Tuning a nanobody against a RelE/StbE family toxin

The target is an addiction module toxin of the RelE/StbE family from the Microgenomates group, possibly a single domain of it: MDKKFEVYTLKKIDKHLNRIHPNDKKRILGYFVKLYDSPFPKGFDIIKLEGTINSFRARIGKVRIIYTVNYKQKEIIIIKVKYRKNAYRN

The starting nanobody, numbered sequentially along its chain, is: QVQLVESGGGLVQAGGSLRLSCAASRSLSILYIMGWYRQAPGKQRELVADIQFGGITNYADSVKGRFTIARDNAKNTAYLQMNSLKPEDTAVYYCNARRIRNPDEQLWGQGTQVTVSS

All structures and effects described here come from computation, so they are plausible predictions that no experiment has checked.

What does R99D, in the nanobody's CDR3 loop, do to the starting design? The variant ranks lower. Arg99 forms a salt bridge with the target's Glu6, whereas the aspartate version cannot be placed reliably on the target. Turning an attraction into a meeting of two negative charges is the likely cause. The starting design remains the template, the best design so far, on which each round builds.

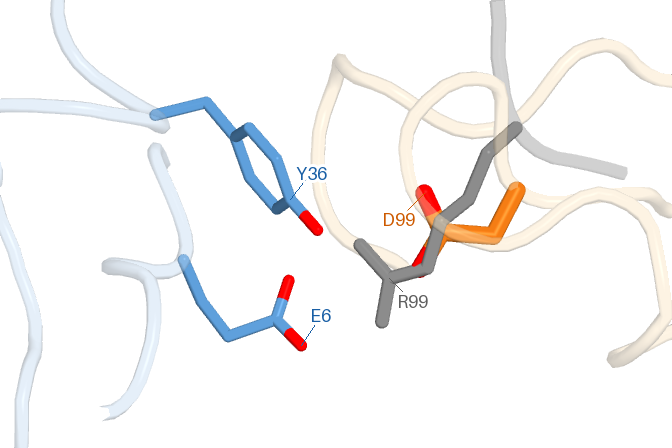
R99D beside the target's Glu6 and Tyr36, with the old side chain gray, the new one orange and target residues blue. Dashes in these pictures mark polar contacts in a single prediction; the text counts only contacts that most of the models share.

How does the template respond to L28Y/L31V/G54W, spanning CDR1 and CDR2? It is predicted to bind more weakly, and its position becomes uncertain. In the template, Leu28 only grazes the target's Tyr8, Leu31 rests against Val7, Val33 and Tyr36, and the backbone of Gly54 hydrogen-bonds to the target's Lys25. Valine may be too short, or the aromatics too bulky, but this round cannot separate those possibilities.

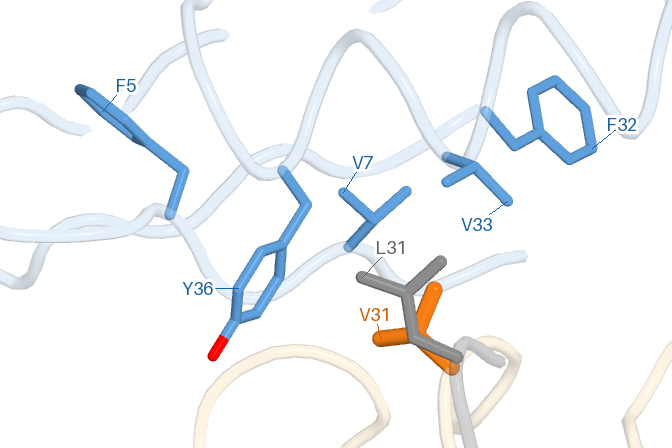
L31V with the target's Val7, Phe32, Val33 and Tyr36.

What about S29R/F53M/R99S, one mutation in each CDR? Predicted binding is reduced, with no dependable arrangement of the complex. The binder's Ser29 hydrogen-bonds to the target's Glu6 and to the backbone of Val7, a close fit that a long arginine may struggle to copy. The variant also gives up the Phe53 ring, which lies against the target's Thr9 and Leu17, and the Arg99 salt bridge.

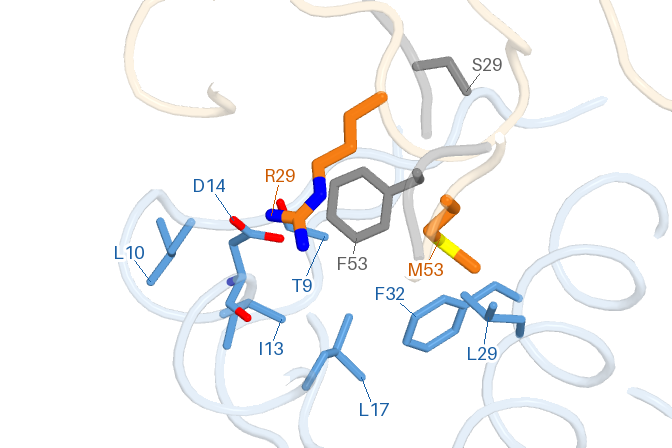
S29R/F53M laid onto the template's pose, near the target's Thr9, Asp14, Leu17 and Leu29.

Where does S29V/R99N/R101L stand? It ranks lower, and the model cannot settle on how it docks. Valine lacks the hydroxyl of the binder's Ser29, and both CDR3 charges disappear: Arg99, paired with the target's Glu6, and Arg101, paired with Asp37. Losing several polar links together may account for the result.

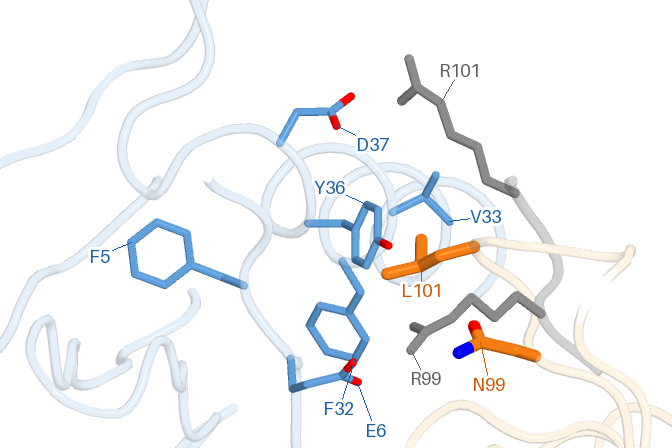
R101L/R99N near the target's Glu6, Val33, Tyr36 and Asp37.

What happens with R101K alone? The design is predicted to bind more tightly and becomes the template. Like arginine, Lys101 leans on the target's Val33 and forms a salt bridge with Asp37, but it also reaches Tyr36. Elsewhere, the binder's Phe53 gains contact with the target's Leu29, and its Ile100 with Val33. The slimmer lysine tip probably lets the loop sit closer to this helix while keeping the charge.

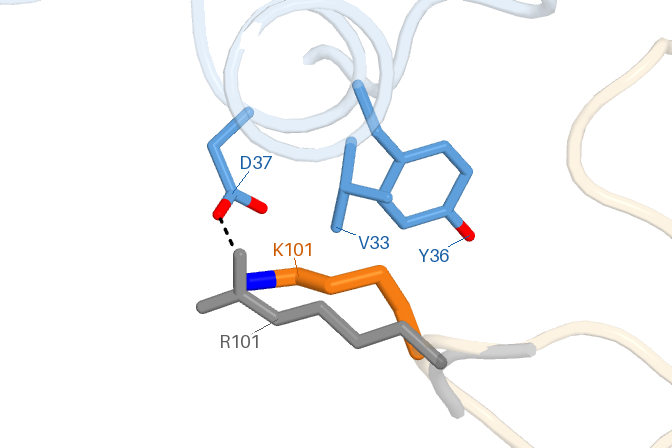
R101K with the target's Val33, Tyr36 and Asp37.

How does the new template fare with G54N/I100V/K101R? It ranks far lower, with no trustworthy placement. The variant undoes the lysine substitution, shortens the binder's Ile100 where it meets the target's Val33, and adds a side chain at Gly54, now only loosely touching the target's Lys25. The return to arginine probably contributes, though the other mutations may too.

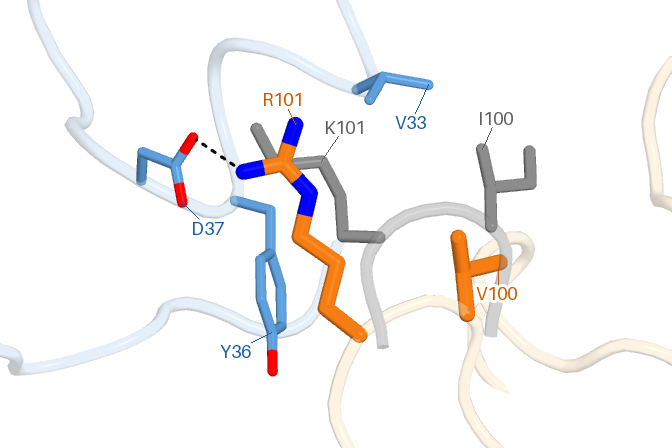
K101R/I100V beside the target's Val33, Tyr36 and Asp37.

What comes of L31Q/F53R/R99Q? Predicted binding is improved, and all three mutations pass into the template. Gln31 keeps leucine's contacts with the target's Val7 and Tyr36, drops Val33, and hydrogen-bonds to the backbone at Phe5 and Phe32. Arg53 trades the ring's nonpolar contacts for a hydrogen bond to the target's Thr9 and a salt bridge with Asp14. Gln99 stays against Tyr36 but loses the salt bridge with Glu6.

The neighbors adjust as well. The binder's Glu105 gains a hydrogen bond to the target's Tyr36, though it comes close to the like-charged Glu6. The binder's Ser29 loses its hydrogen bond to Glu6, and its Ser27 and Ile30 ease away from Tyr8. This round alone cannot credit any one mutation.

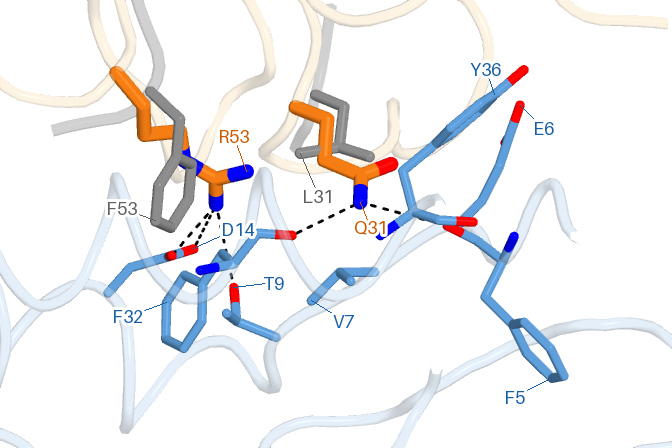
L31Q/F53R among the target's Phe5, Val7, Thr9, Asp14, Phe32 and Tyr36.

What is the effect of L28V/I30L/K101L? The variant is predicted to bind much more weakly, and its docking is unresolved. The binder's Leu28 has little contact to lose, but Ile30 makes a backbone-to-backbone hydrogen bond with the target's Val7 and nestles against Val7, Leu29 and Phe32. Leucine's different branching could disturb that fit, while a leucine at 101 cannot pair with the target's Asp37.

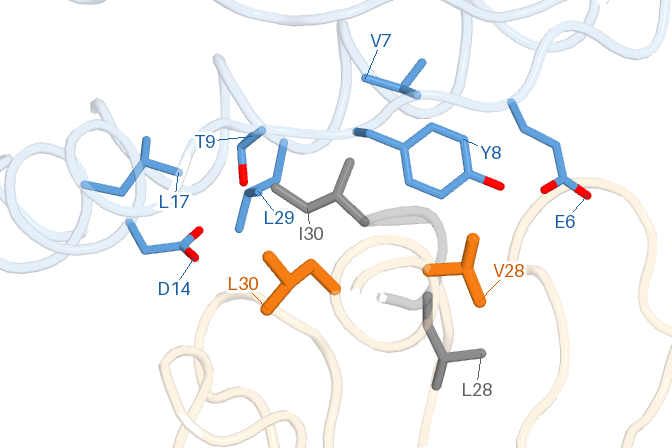
I30L/L28V superimposed on the template's pose, near the target's Val7, Tyr8, Thr9 and Leu29.

What if Q31L restores the original CDR1 residue? The design ranks far lower. Leucine touches the target's Val7, Phe32, Val33 and Tyr36, but its side chain cannot make glutamine's hydrogen bonds to the backbone, and the binder's Glu105 also loses its bond to Tyr36. Although the site looks hydrophobic, it seems to favor an amide that can anchor to the main chain, so Gln31 stays.

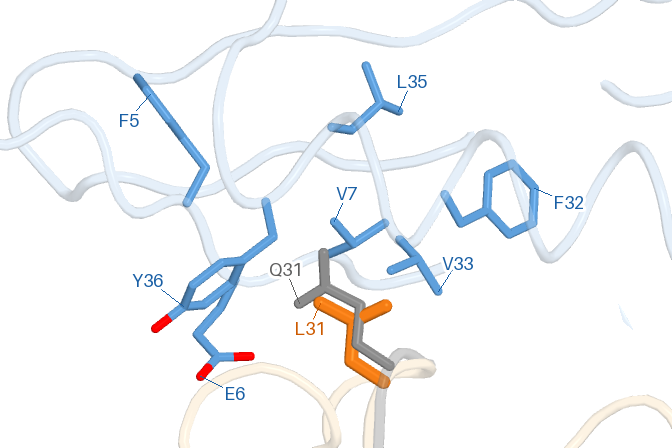
Q31L with the target's Phe5, Val7, Phe32, Val33 and Tyr36.

How do the three tyrosines of L28Y/R53Y/E105Y fare? Predicted binding is greatly reduced, and no clear binding mode emerges. The variant removes the salt bridge from Arg53 to the target's Asp14 and another from Glu105 to the target's Lys4, while enlarging the peripheral Leu28. With three simultaneous changes, the loss cannot be assigned to a particular tyrosine.

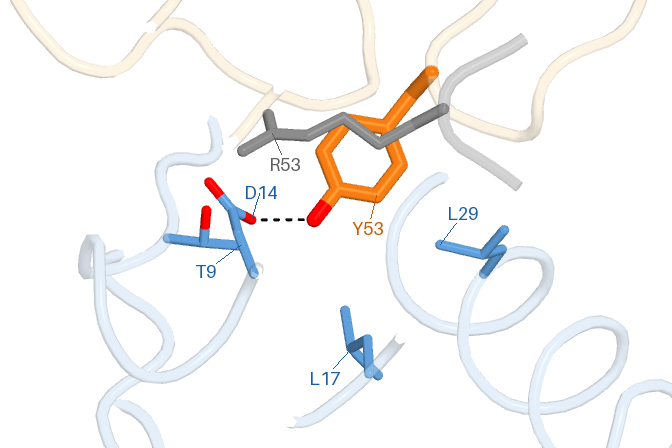
R53Y near the target's Thr9, Asp14, Leu17 and Leu29.

What does E105G do by itself? It ranks far lower, leaving the complex poorly defined. Glycine removes a possible repulsion from the target's Glu6, but also the salt bridge with Lys4 and the hydrogen bond to Tyr36. Those links apparently outweigh the nearby like charge, and glycine may also make CDR3 too flexible.

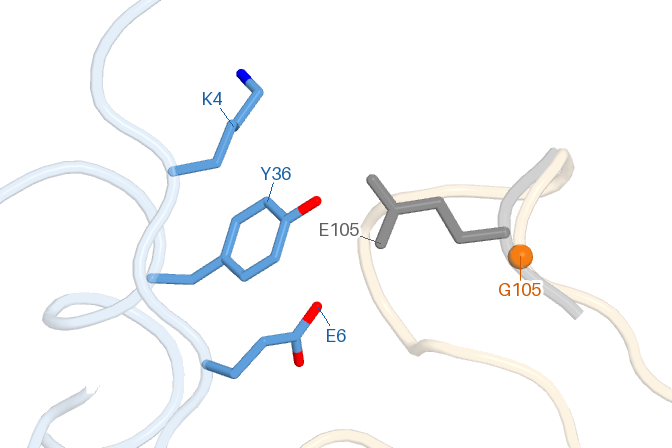
E105G beside the target's Lys4, Glu6 and Tyr36.

What follows from Q99K? The nanobody is predicted to bind much more weakly, with no reliable placement. Gln99 lies against the target's Tyr36, and one might expect lysine to recover the salt bridge that arginine once made with Glu6. The contacts do not explain the drop, but a nearby opposite charge is evidently no guarantee of a gain.

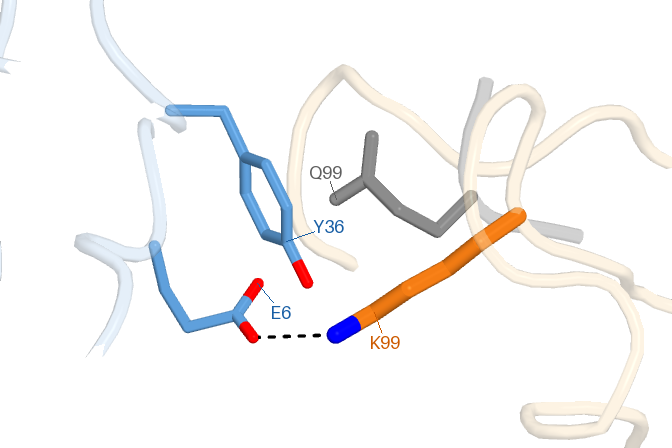
Q99K with the target's Glu6 and Tyr36.

How does L28F/K101N/N102D compare with the template? It ranks far lower, and its orientation on the target is in doubt. The binder's Leu28 and Asn102 are both at the fringe, whereas Lys101 touches the target's Val33 and Tyr36 and pairs with Asp37. A short, neutral asparagine cannot replace that salt bridge, a plausible cause that this combination does not isolate.

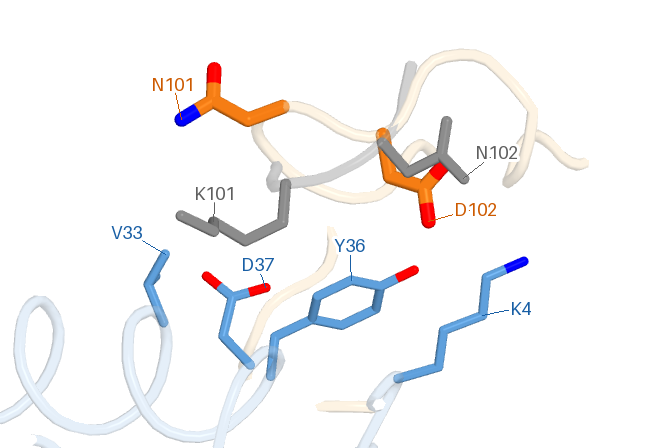
K101N/N102D overlaid on the template's pose, with the target's Lys4, Val33, Tyr36 and Asp37.

And N102R on its own? Predicted binding is sharply reduced, again without a credible docking. The binder's Asn102 merely brushes the target's Lys4 and Tyr36, so little direct contact is lost. Arginine may crowd the edge of the interface or be repelled by Lys4. A lightly engaged position is not necessarily free to vary.

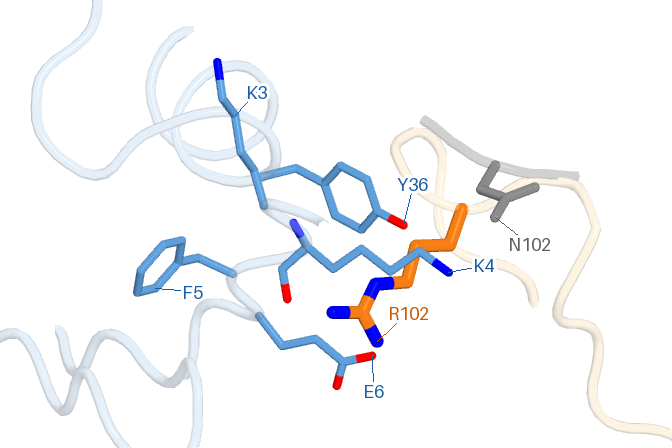
N102R laid onto the template's pose, near the target's Lys3, Lys4, Glu6 and Tyr36.

What happens when R53F returns CDR2 to its starting sequence? The variant ranks far lower and cannot be positioned with any certainty. Phenylalanine offers neither arginine's hydrogen bond to the target's Thr9 nor its salt bridge with Asp14. The earlier templates accommodate this ring, but the present one seems to depend on a polar link here.

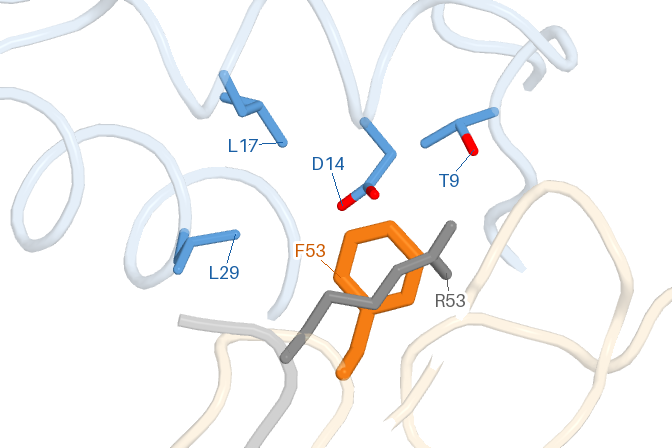
R53F with the target's Thr9, Asp14, Leu17 and Leu29.

What does S27R/Q99L/K101R bring? It is predicted to bind more weakly, so the template stands. Arg27 lies along the target's Tyr8 and hydrogen-bonds to the backbone of Thr9, while Leu99 and Arg101 retain their predecessors' contacts. The binder's Gln31 and Asn102 gain contacts too, but its Glu105 moves away from the target's Glu6 and loses the hydrogen bond to Tyr36. That loss, or arginine's poorer showing at 101, may outweigh the additions.

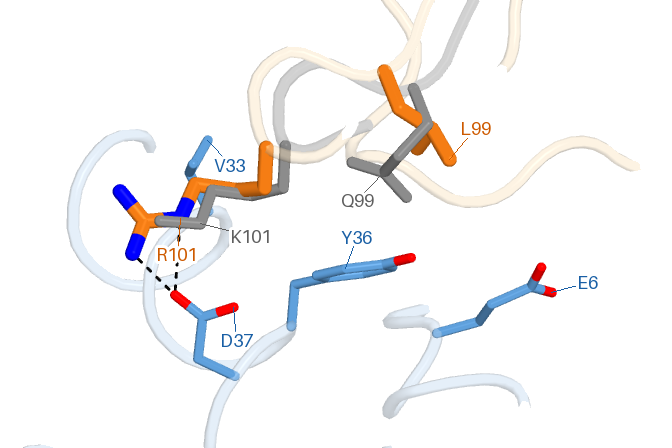
K101R/Q99L beside the target's Glu6, Val33, Tyr36 and Asp37.

What does R53Y do as a single mutation? It ranks higher and becomes the template. Tyrosine gives up arginine's salt bridge and its bond to the target's Thr9, but hydrogen-bonds to Asp14 and sets its ring against Asp14, Leu17 and Leu29. The binder's Ser27 regains contact with Tyr8, its Ile30 exchanges the target's Leu29 for Thr9, and its Glu105 settles against Tyr36.

Tyrosine seems to combine phenylalanine's packing with a polar link like arginine's. This also suggests that the three-tyrosine variant suffers from L28Y, E105Y or both.

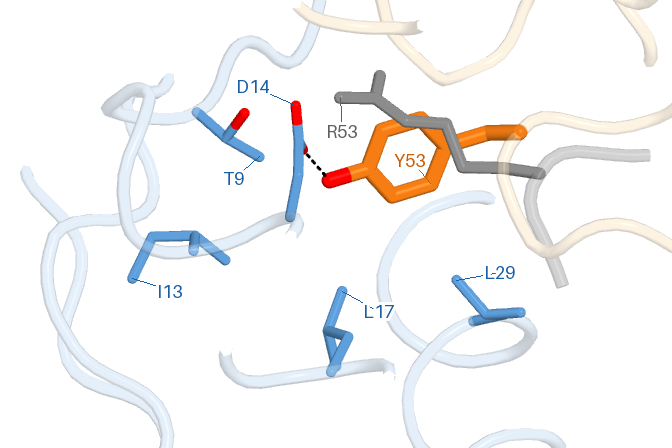
R53Y with the target's Thr9, Asp14, Leu17 and Leu29.

This design is the best overall. Carrying L31Q/F53Y/R99Q/R101K, it ranks far higher than the start, although its predicted interface is only moderately certain.

Its sequence is: QVQLVESGGGLVQAGGSLRLSCAASRSLSIQYIMGWYRQAPGKQRELVADIQYGGITNYADSVKGRFTIARDNAKNTAYLQMNSLKPEDTAVYYCNARQIKNPDEQLWGQGTQVTVSS

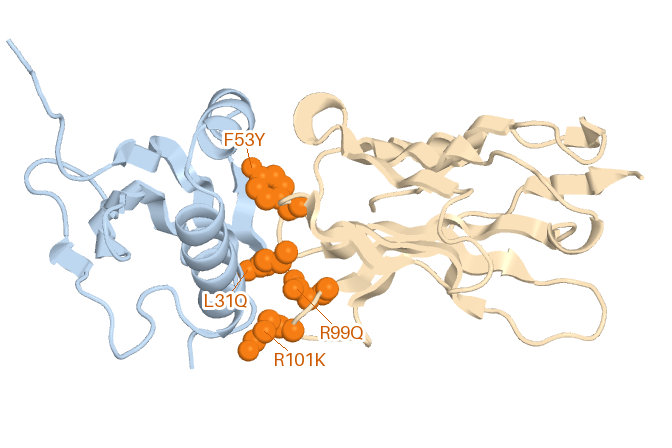
The final complex, with the target pale blue, the binder pale orange and the side chains that differ from the start as orange spheres.

So what does this target want? In CDR1, the predictions favor an amide at 31 that hydrogen-bonds to the target's backbone at Phe5 and Phe32. They retain the small, polar Ser29 and the hydrophobic Ile30 along the target's strand from Glu6 to Thr9, though neither is tested alone. In CDR2, they favor tyrosine at 53, with a ring for the target's Leu17 and Leu29 and a hydroxyl for Asp14, next to Gly54, whose backbone bonds to Lys25.

In CDR3, the predictions favor lysine over arginine at 101, lying across the target's Val33 and Tyr36 to reach Asp37, with Ile100 also against Val33. Gln99, Asn102 and Glu105 gather around the target's Tyr36, the latter two hydrogen-bonding to it. The changes to avoid, each costly by itself in the template where it is tried, are leucine at 31, phenylalanine at 53, aspartate or lysine at 99, arginine at 102 and glycine at 105. Overall, the predictions favor side chains that combine close packing with a well-placed polar group.